# Designing a minibinder against a Rhodobacterales Rap1a immunity protein domain-containing protein

Target sequence: MTVYQLLGALGDTAERGDVGNYLRGIIRKELASETPAFCPQDGQGRVDATALRDFALAKAPATADQKDMAARAVIIGYLEREYPCR

Starting binder sequence: SNMTQEEFQKEFDSIKAELKRVKAEEGKIPLKKARRRLYGLLARLDELFGQIGNDPAFKEGRKSIAALEAEIEALLKEVDAKIAAQ

The two are predicted to dock like this:
């Protein structure tokens, strides 16, 4: 999934369930690691869709950049900011 | 879906068996290690769910996944409470 596809899916109520499943899978897989990139206090990472969208647009403001950027990396970066392990 | 019923059942049963091992090791392994293993099982269930997709042949399989996910999530809540009490 690219950032372009992520941004499209976040703006579409029909895709909300699929985006939620994608985000949940990324979070669970990372939290299974010995050294996760983010550390939620309650053992789960909640994602504010508006905040994630704003973060993604800040990282890739141009459409060409969005199509070349992996959504996973941006999601992990957002969660590192929201749930630092320090 | 490219997954057969046999392949699904094998992976699902493997996840259940690992969950039994995590439960049997309660008090024998660090709580944070138990938490990582439980998140690992959820990640395997997420992958299994993605492999069967919306295939009507796996309607009961999706229900079984949801039930096992709920069980693991309840255990994670207990593990997180124990970590917080340390």
């Amino acid at each position: 999934m690219t950032v372009y596809q992520l941004l499209g899916a976040l703006g579409d109520t029909a895709e909300r369930g699929d985006v939620g499943n994608y985000l949940r899978g990324i979070i669970r897989k990372e939290l299974a690691s010995e050294t996760p990139a983010f550390c939620p206090q309650d053992g789960q990472g909640r994602v504010d869709a508006t905040a994630l969208r704003d973060f993604a647009l800040a990282k890739a403001p141009a459409t060409a950049d969005q199509k070349d950027m992996a959504a996973r990396a941006v999601i992990i970066g957002y969660l590192e900011r929201e749930y630092p392990c320090r | 879906s490219n997954m057969t019923q046999e392949e699904f059942q094998k992976e699902f049963d493997s996840i259940k068996a690992e969950l039994k091992r995590v439960k049997a090791e309660e008090g024998k392994i660090p709580l944070k290690k138990a938490r990582r293993r439980l998140y690992g099982l959820l990640a395997r269930l997420d992958e299994l769910f993605g492999q069967i997709g919306n295939d009507p042949a796996f309607k009961e399989g999706r229900k079984s996944i949801a039930a096992l996910e709920a069980e693991i999530e309840a255990l994670l809540k207990e593990v997180d409470a124990k970590i917080a009490a340390q």

Every structure and binding outcome described here is a computational prediction, not a measurement.

## L42R

The edit L42R greatly diminishes predicted binding. In the starting design, L42 on binder helix 2 rests against target R28, whereas the variant has no reliably modelled placement. Leucine can lie along the hydrocarbon stem of an arginine, while a second arginine probably brings repelling charges together. The starting design remains the current lead.

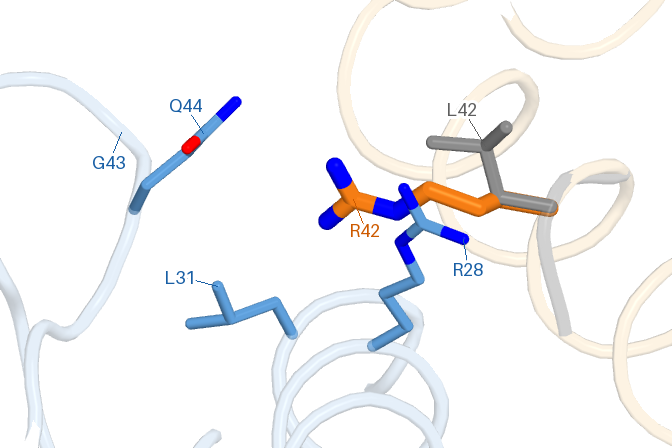
L42R is overlaid on the earlier design's pose, with the old side chain in gray, the new one in orange and target R28, L31, G43 and Q44 in blue. Dashes in these pictures mark polar contacts in a single prediction; the text counts only contacts that most of the models share.

## E73D

As a variant of the current lead, E73D is predicted to be a weaker binder. E73, on binder helix 3, forms a salt bridge with target R28, and after the edit the binding arrangement is uncertain. Aspartate keeps the charge but is one methylene shorter, so reach may matter here. E73 stays.

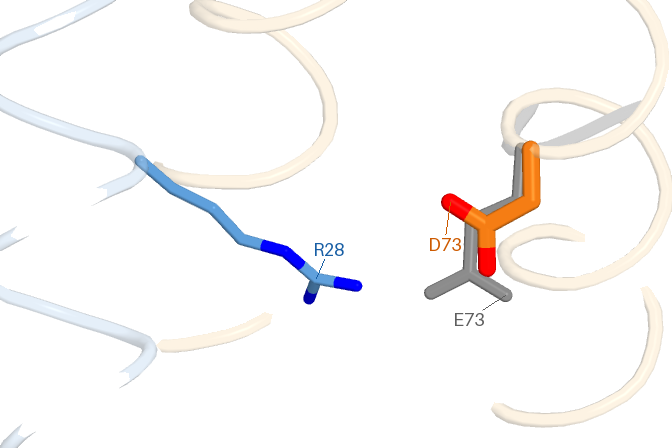
E73D is shown with target R28.

## Y39R

Relative to the current lead, Y39R sharply weakens the modelled association. Y39, on binder helix 2, lies against target R28, L31, A32 and G43 and hydrogen bonds to the G43 backbone. The variant yields no dependable complex. Arginine is probably a poor substitute for an aromatic ring on this partly nonpolar patch, particularly beside target R28. The edit is dropped.

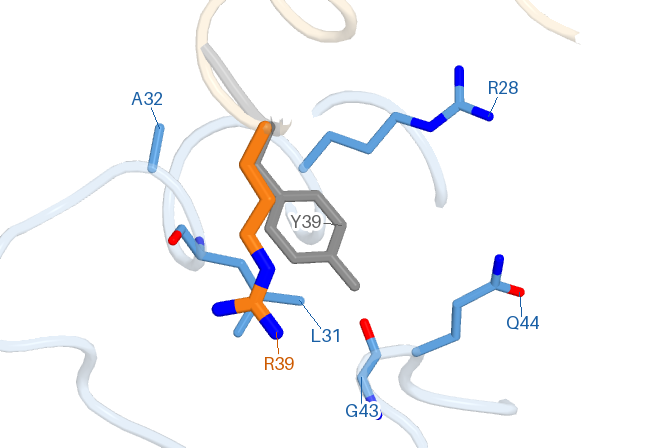
Y39R is overlaid on the earlier design's pose, beside target R28, L31, A32, G43 and Q44.

## D46S

Between D46S and the current lead, the predicted advantage goes to the variant by a wide margin. D46, on binder helix 2, forms salt bridges with target R24 and R28. Serine gives these up, instead hydrogen bonding to R28 and making a backbone hydrogen bond with target N21.

The neighbors respond too: binder L42 gains a backbone hydrogen bond with target R28, binder A43 settles against that arginine, and binder F49 meets target N21. A small, neutral side chain plausibly lets the helix sit more snugly, which would outweigh the lost charge pairing. This variant becomes the current lead.

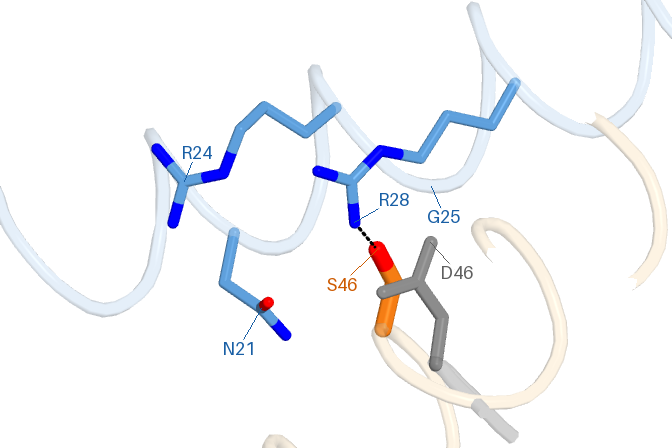
D46S is shown with target N21, R24, G25 and R28.

## Y39T/L42N

Grafting Y39T/L42N onto the current lead greatly loosens its predicted grip. In the lead, binder Y39 contacts target L31, A32 and the G43 backbone, while binder L42 lies along target R28. With both replaced, no convincing binding mode emerges. Lost nonpolar surface is a likely cause, although neither edit can be singled out. Both are discarded.

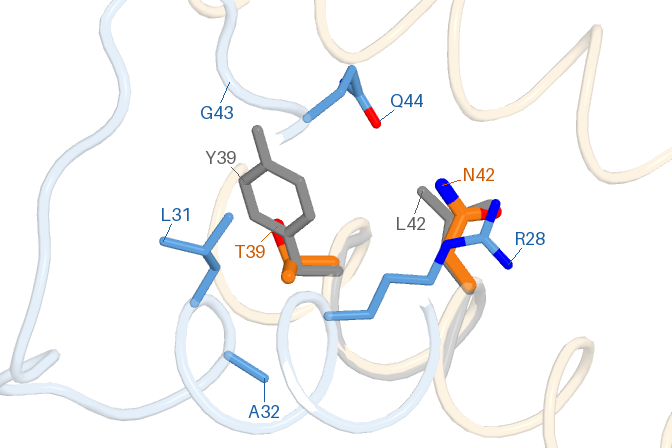
Y39T/L42N is overlaid on the earlier design's pose, beside target R28, L31, A32, G43 and Q44.

## E69D

For E69D, the computed verdict is a large loss. E69, on binder helix 3, forms a salt bridge with target R28. The variant keeps a negative charge on a shorter side chain, but its position on the target is unresolved, leaving no contacts to explain the result. E69 is retained.

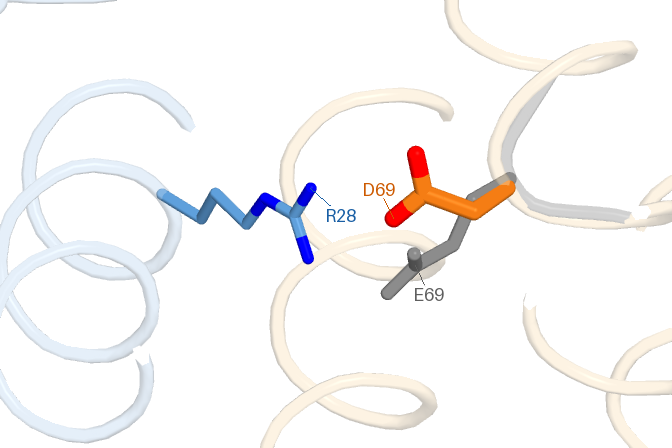
E69D is overlaid on the earlier design's pose, beside target R28.

## F49Q

The edit F49Q enhances predicted binding. On binder helix 2, both the old phenylalanine and the new glutamine lean against target N21. An amide may suit this polar neighbor better than a hydrophobic ring does, but no new hydrogen bond appears to support that inference. The variant, carrying D46S/F49Q, becomes the current lead.

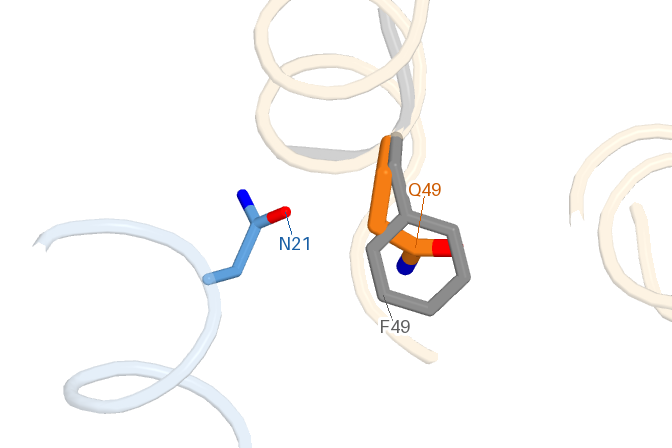
F49Q is shown with target N21.

## G40A/D80N

As a variant of the current lead, G40A/D80N is predicted to be a stronger binder. Position 40, on binder helix 2, only grazes target A32 before and after. On binder helix 3, D80 brushes target D42 and G43, whereas N80 brushes only G43.

Such faint contacts do not explain the gain. Alanine may stabilize the helix, and asparagine may relieve repulsion from target D42, but their contributions cannot be separated. Both edits join the current lead.

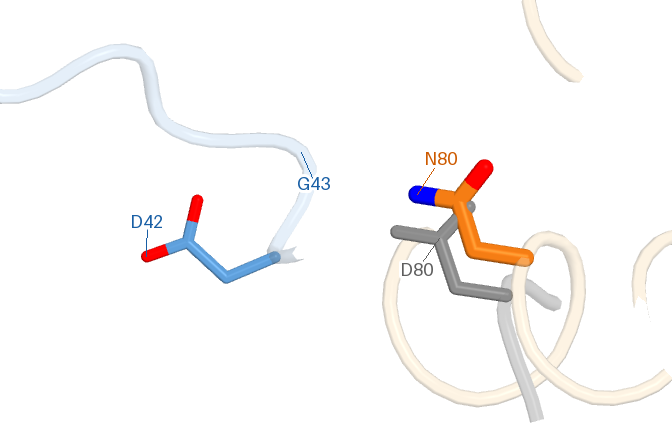
The D80N edit is shown with target D42 and G43.

## Q49E

Relative to the current lead, Q49E weakens the modelled association. Binder E49 keeps glutamine's contact with target N21 and adds a salt bridge with target R24, so the contacts alone would suggest a gain. The cost of stripping water from a carboxylate may exceed what the pairing returns. As at binder position 46, a neutral residue outperforms an acid paired with R24. Q49 stays.

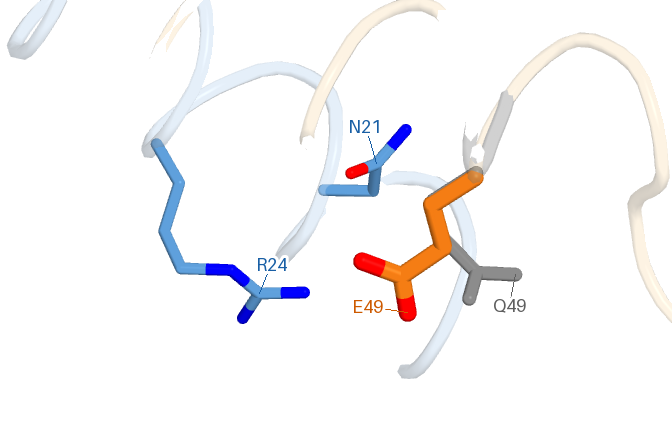
Q49E is shown with target N21 and R24.

## N54Q/E69D

Between N54Q/E69D and the current lead, the prediction is roughly a tie. N54, in a binder loop, has no lasting target contact, and Q54 merely skims target D18. Binder D69 preserves the salt bridge with target R28, and binder E73 gains a hydrogen bond to target Q44. Aspartate at 69 can therefore reach the arginine, despite its earlier result. The lead is unchanged.

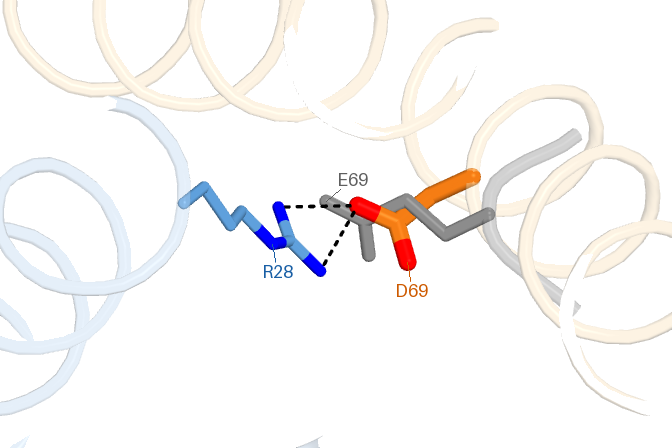
The E69D edit of N54Q/E69D is shown with target R28.

## E69Q

Grafting E69Q onto the current lead greatly loosens its predicted grip. Glutamine is about the size of binder E69 but lacks the charge needed for its salt bridge with target R28, and the variant finds no well-defined seat on the target. Negative charge thus appears important here. The edit is dropped.

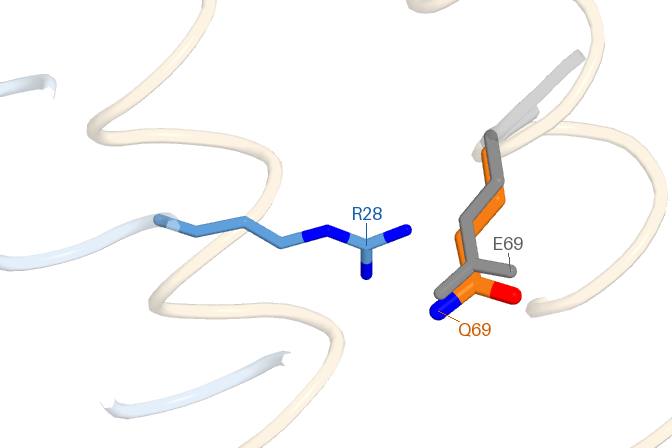
E69Q is shown with target R28.

## Y39P

For Y39P, the computed verdict is a large loss. The edit removes the binder tyrosine that covers target L31 and A32 and hydrogen bonds to the target G43 backbone, and the resulting complex is too uncertain to interpret. Proline also lacks a backbone NH and may distort helix 2. Y39 stays.

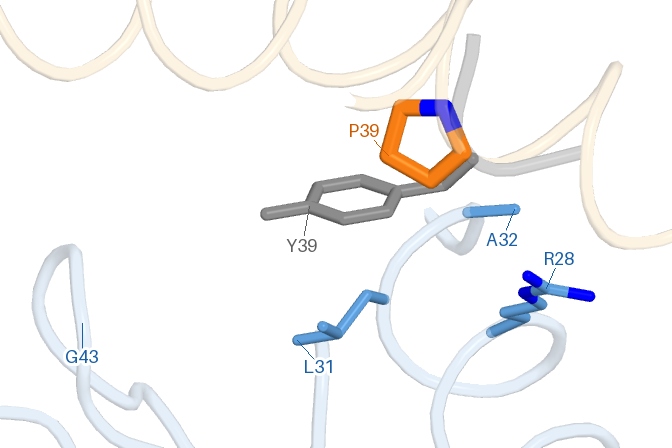
Y39P is shown with target R28, L31, A32 and G43.

## E69D

The edit E69D, made alone on the current lead, leaves predicted binding essentially unaffected. Binder D69 maintains the salt bridge with target R28, and binder E73 again hydrogen bonds to target Q44.

The same edit was very costly before F49Q and G40A/D80N were adopted. Those edits may have made the interface more tolerant, a reminder that an outcome depends on the surrounding sequence. The lead keeps E69.

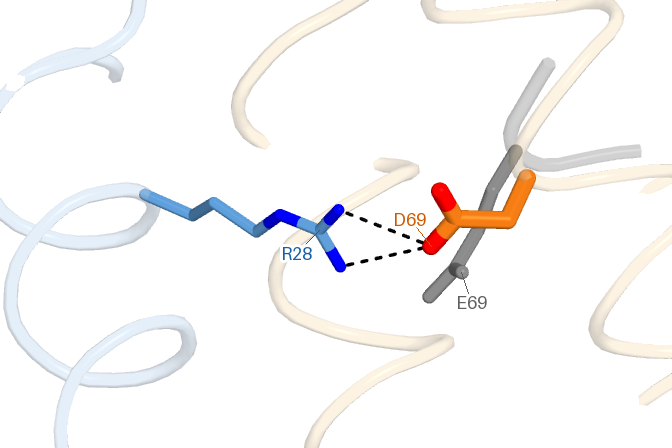
E69D is shown with target R28.

## K32G/E69D

As a variant of the current lead, K32G/E69D is predicted to bind about equally well. Position 32, on binder helix 2, makes no persistent target contact as lysine or glycine, and binder D69 still pairs with target R28. Glycine can destabilize helices, but no binding penalty is evident. Neither edit is adopted.

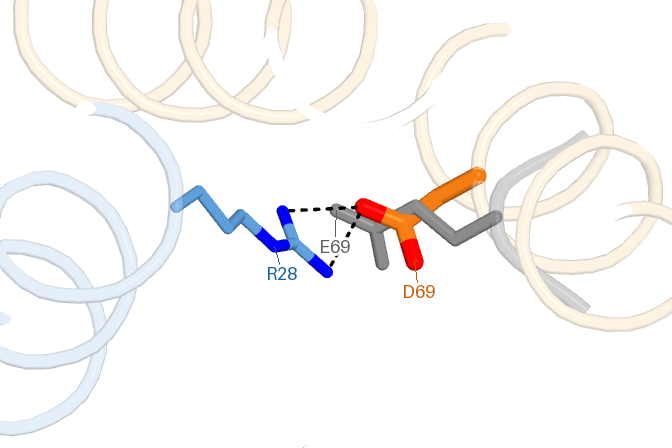
The E69D edit of K32G/E69D is shown with target R28.

## K16A/E69D

Relative to the current lead, K16A/E69D does not appreciably alter the modelled association. Position 16, on binder helix 1, has no regular target partner before or after. Binder D69 holds the salt bridge with target R28, and the hydrogen bond between binder E73 and target Q44 recurs, again without a net benefit. The lead stands.

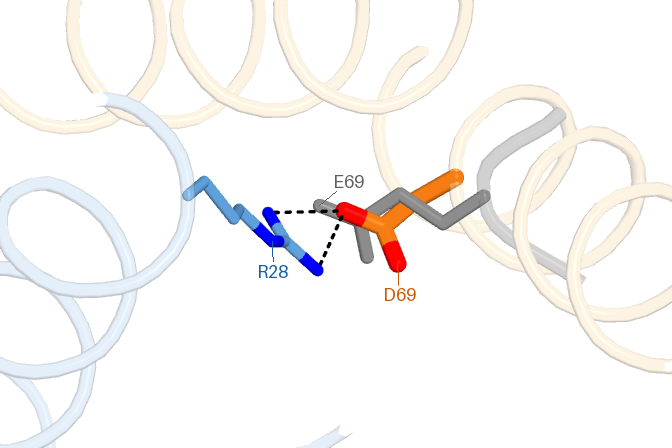
The E69D edit of K16A/E69D is shown with target R28.

## Y39N

Between Y39N and the current lead, the predicted advantage goes to the lead. Binder N39 still touches target L31 and A32 but loses the hydrogen bond to the target G43 backbone. Tyrosine probably excels by providing both a broad ring and a far-reaching hydroxyl, a combination that none of its tested replacements offers. Y39 is kept.

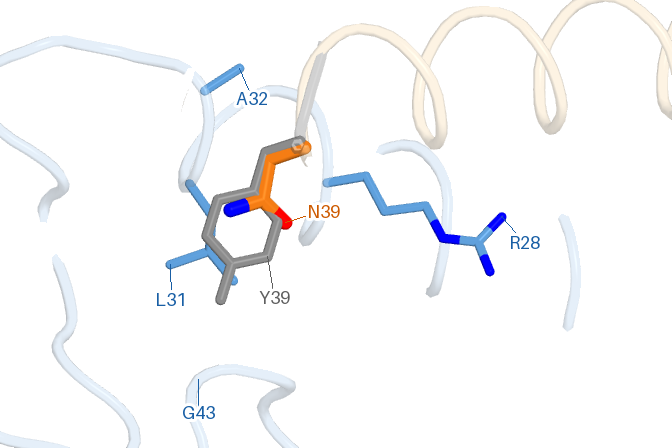
Y39N is shown with target R28, L31, A32 and G43.

## The final design

The best design overall carries G40A/D46S/F49Q/D80N. It has a confidently modelled interface and is predicted to bind far better than the starting design.

Final binder sequence: SNMTQEEFQKEFDSIKAELKRVKAEEGKIPLKKARRRLYALLARLSELQGQIGNDPAFKEGRKSIAALEAEIEALLKEVNAKIAAQ

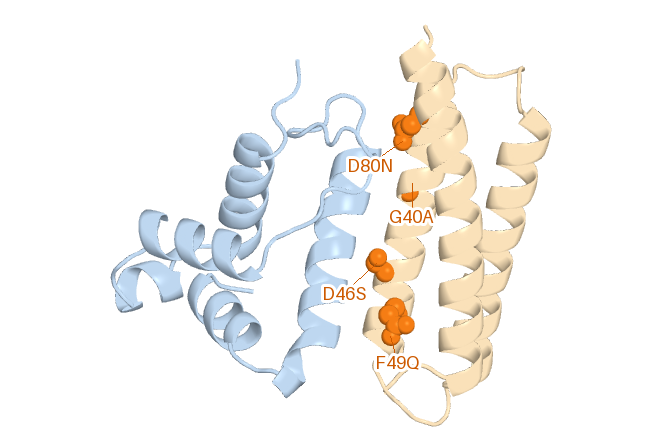
The final complex is shown with the target in pale blue, the binder in pale orange and the side chains that differ from the start as orange spheres.

## What this target wants from a binder

The predictions favor an interface built around target R28. Binder helix 2 meets it with nonpolar L42 and A43 and a small, neutral hydrogen bonder, S46. Helix 3 supplies negative charge at 69 and 73. Glutamate is the safer choice at both, since aspartate is unfavorable at 73 and tolerated at 69 only in the later background.

On one flank, the models favor tyrosine at binder position 39 to cover target L31 and A32 and reach the G43 backbone, while binder R36, never varied, rests on target A32, S33 and E34. On the other, they favor neutral, polar Q49 against target N21. Binder A40 and N80 help as a pair, while positions 16, 32 and 54 appear to contribute little.

The predictions argue against replacing binder Y39, placing arginine at 42, removing the charge at 69, or using acids at 46 and 49 to pair with target R24. An extra salt bridge does not by itself make a better design.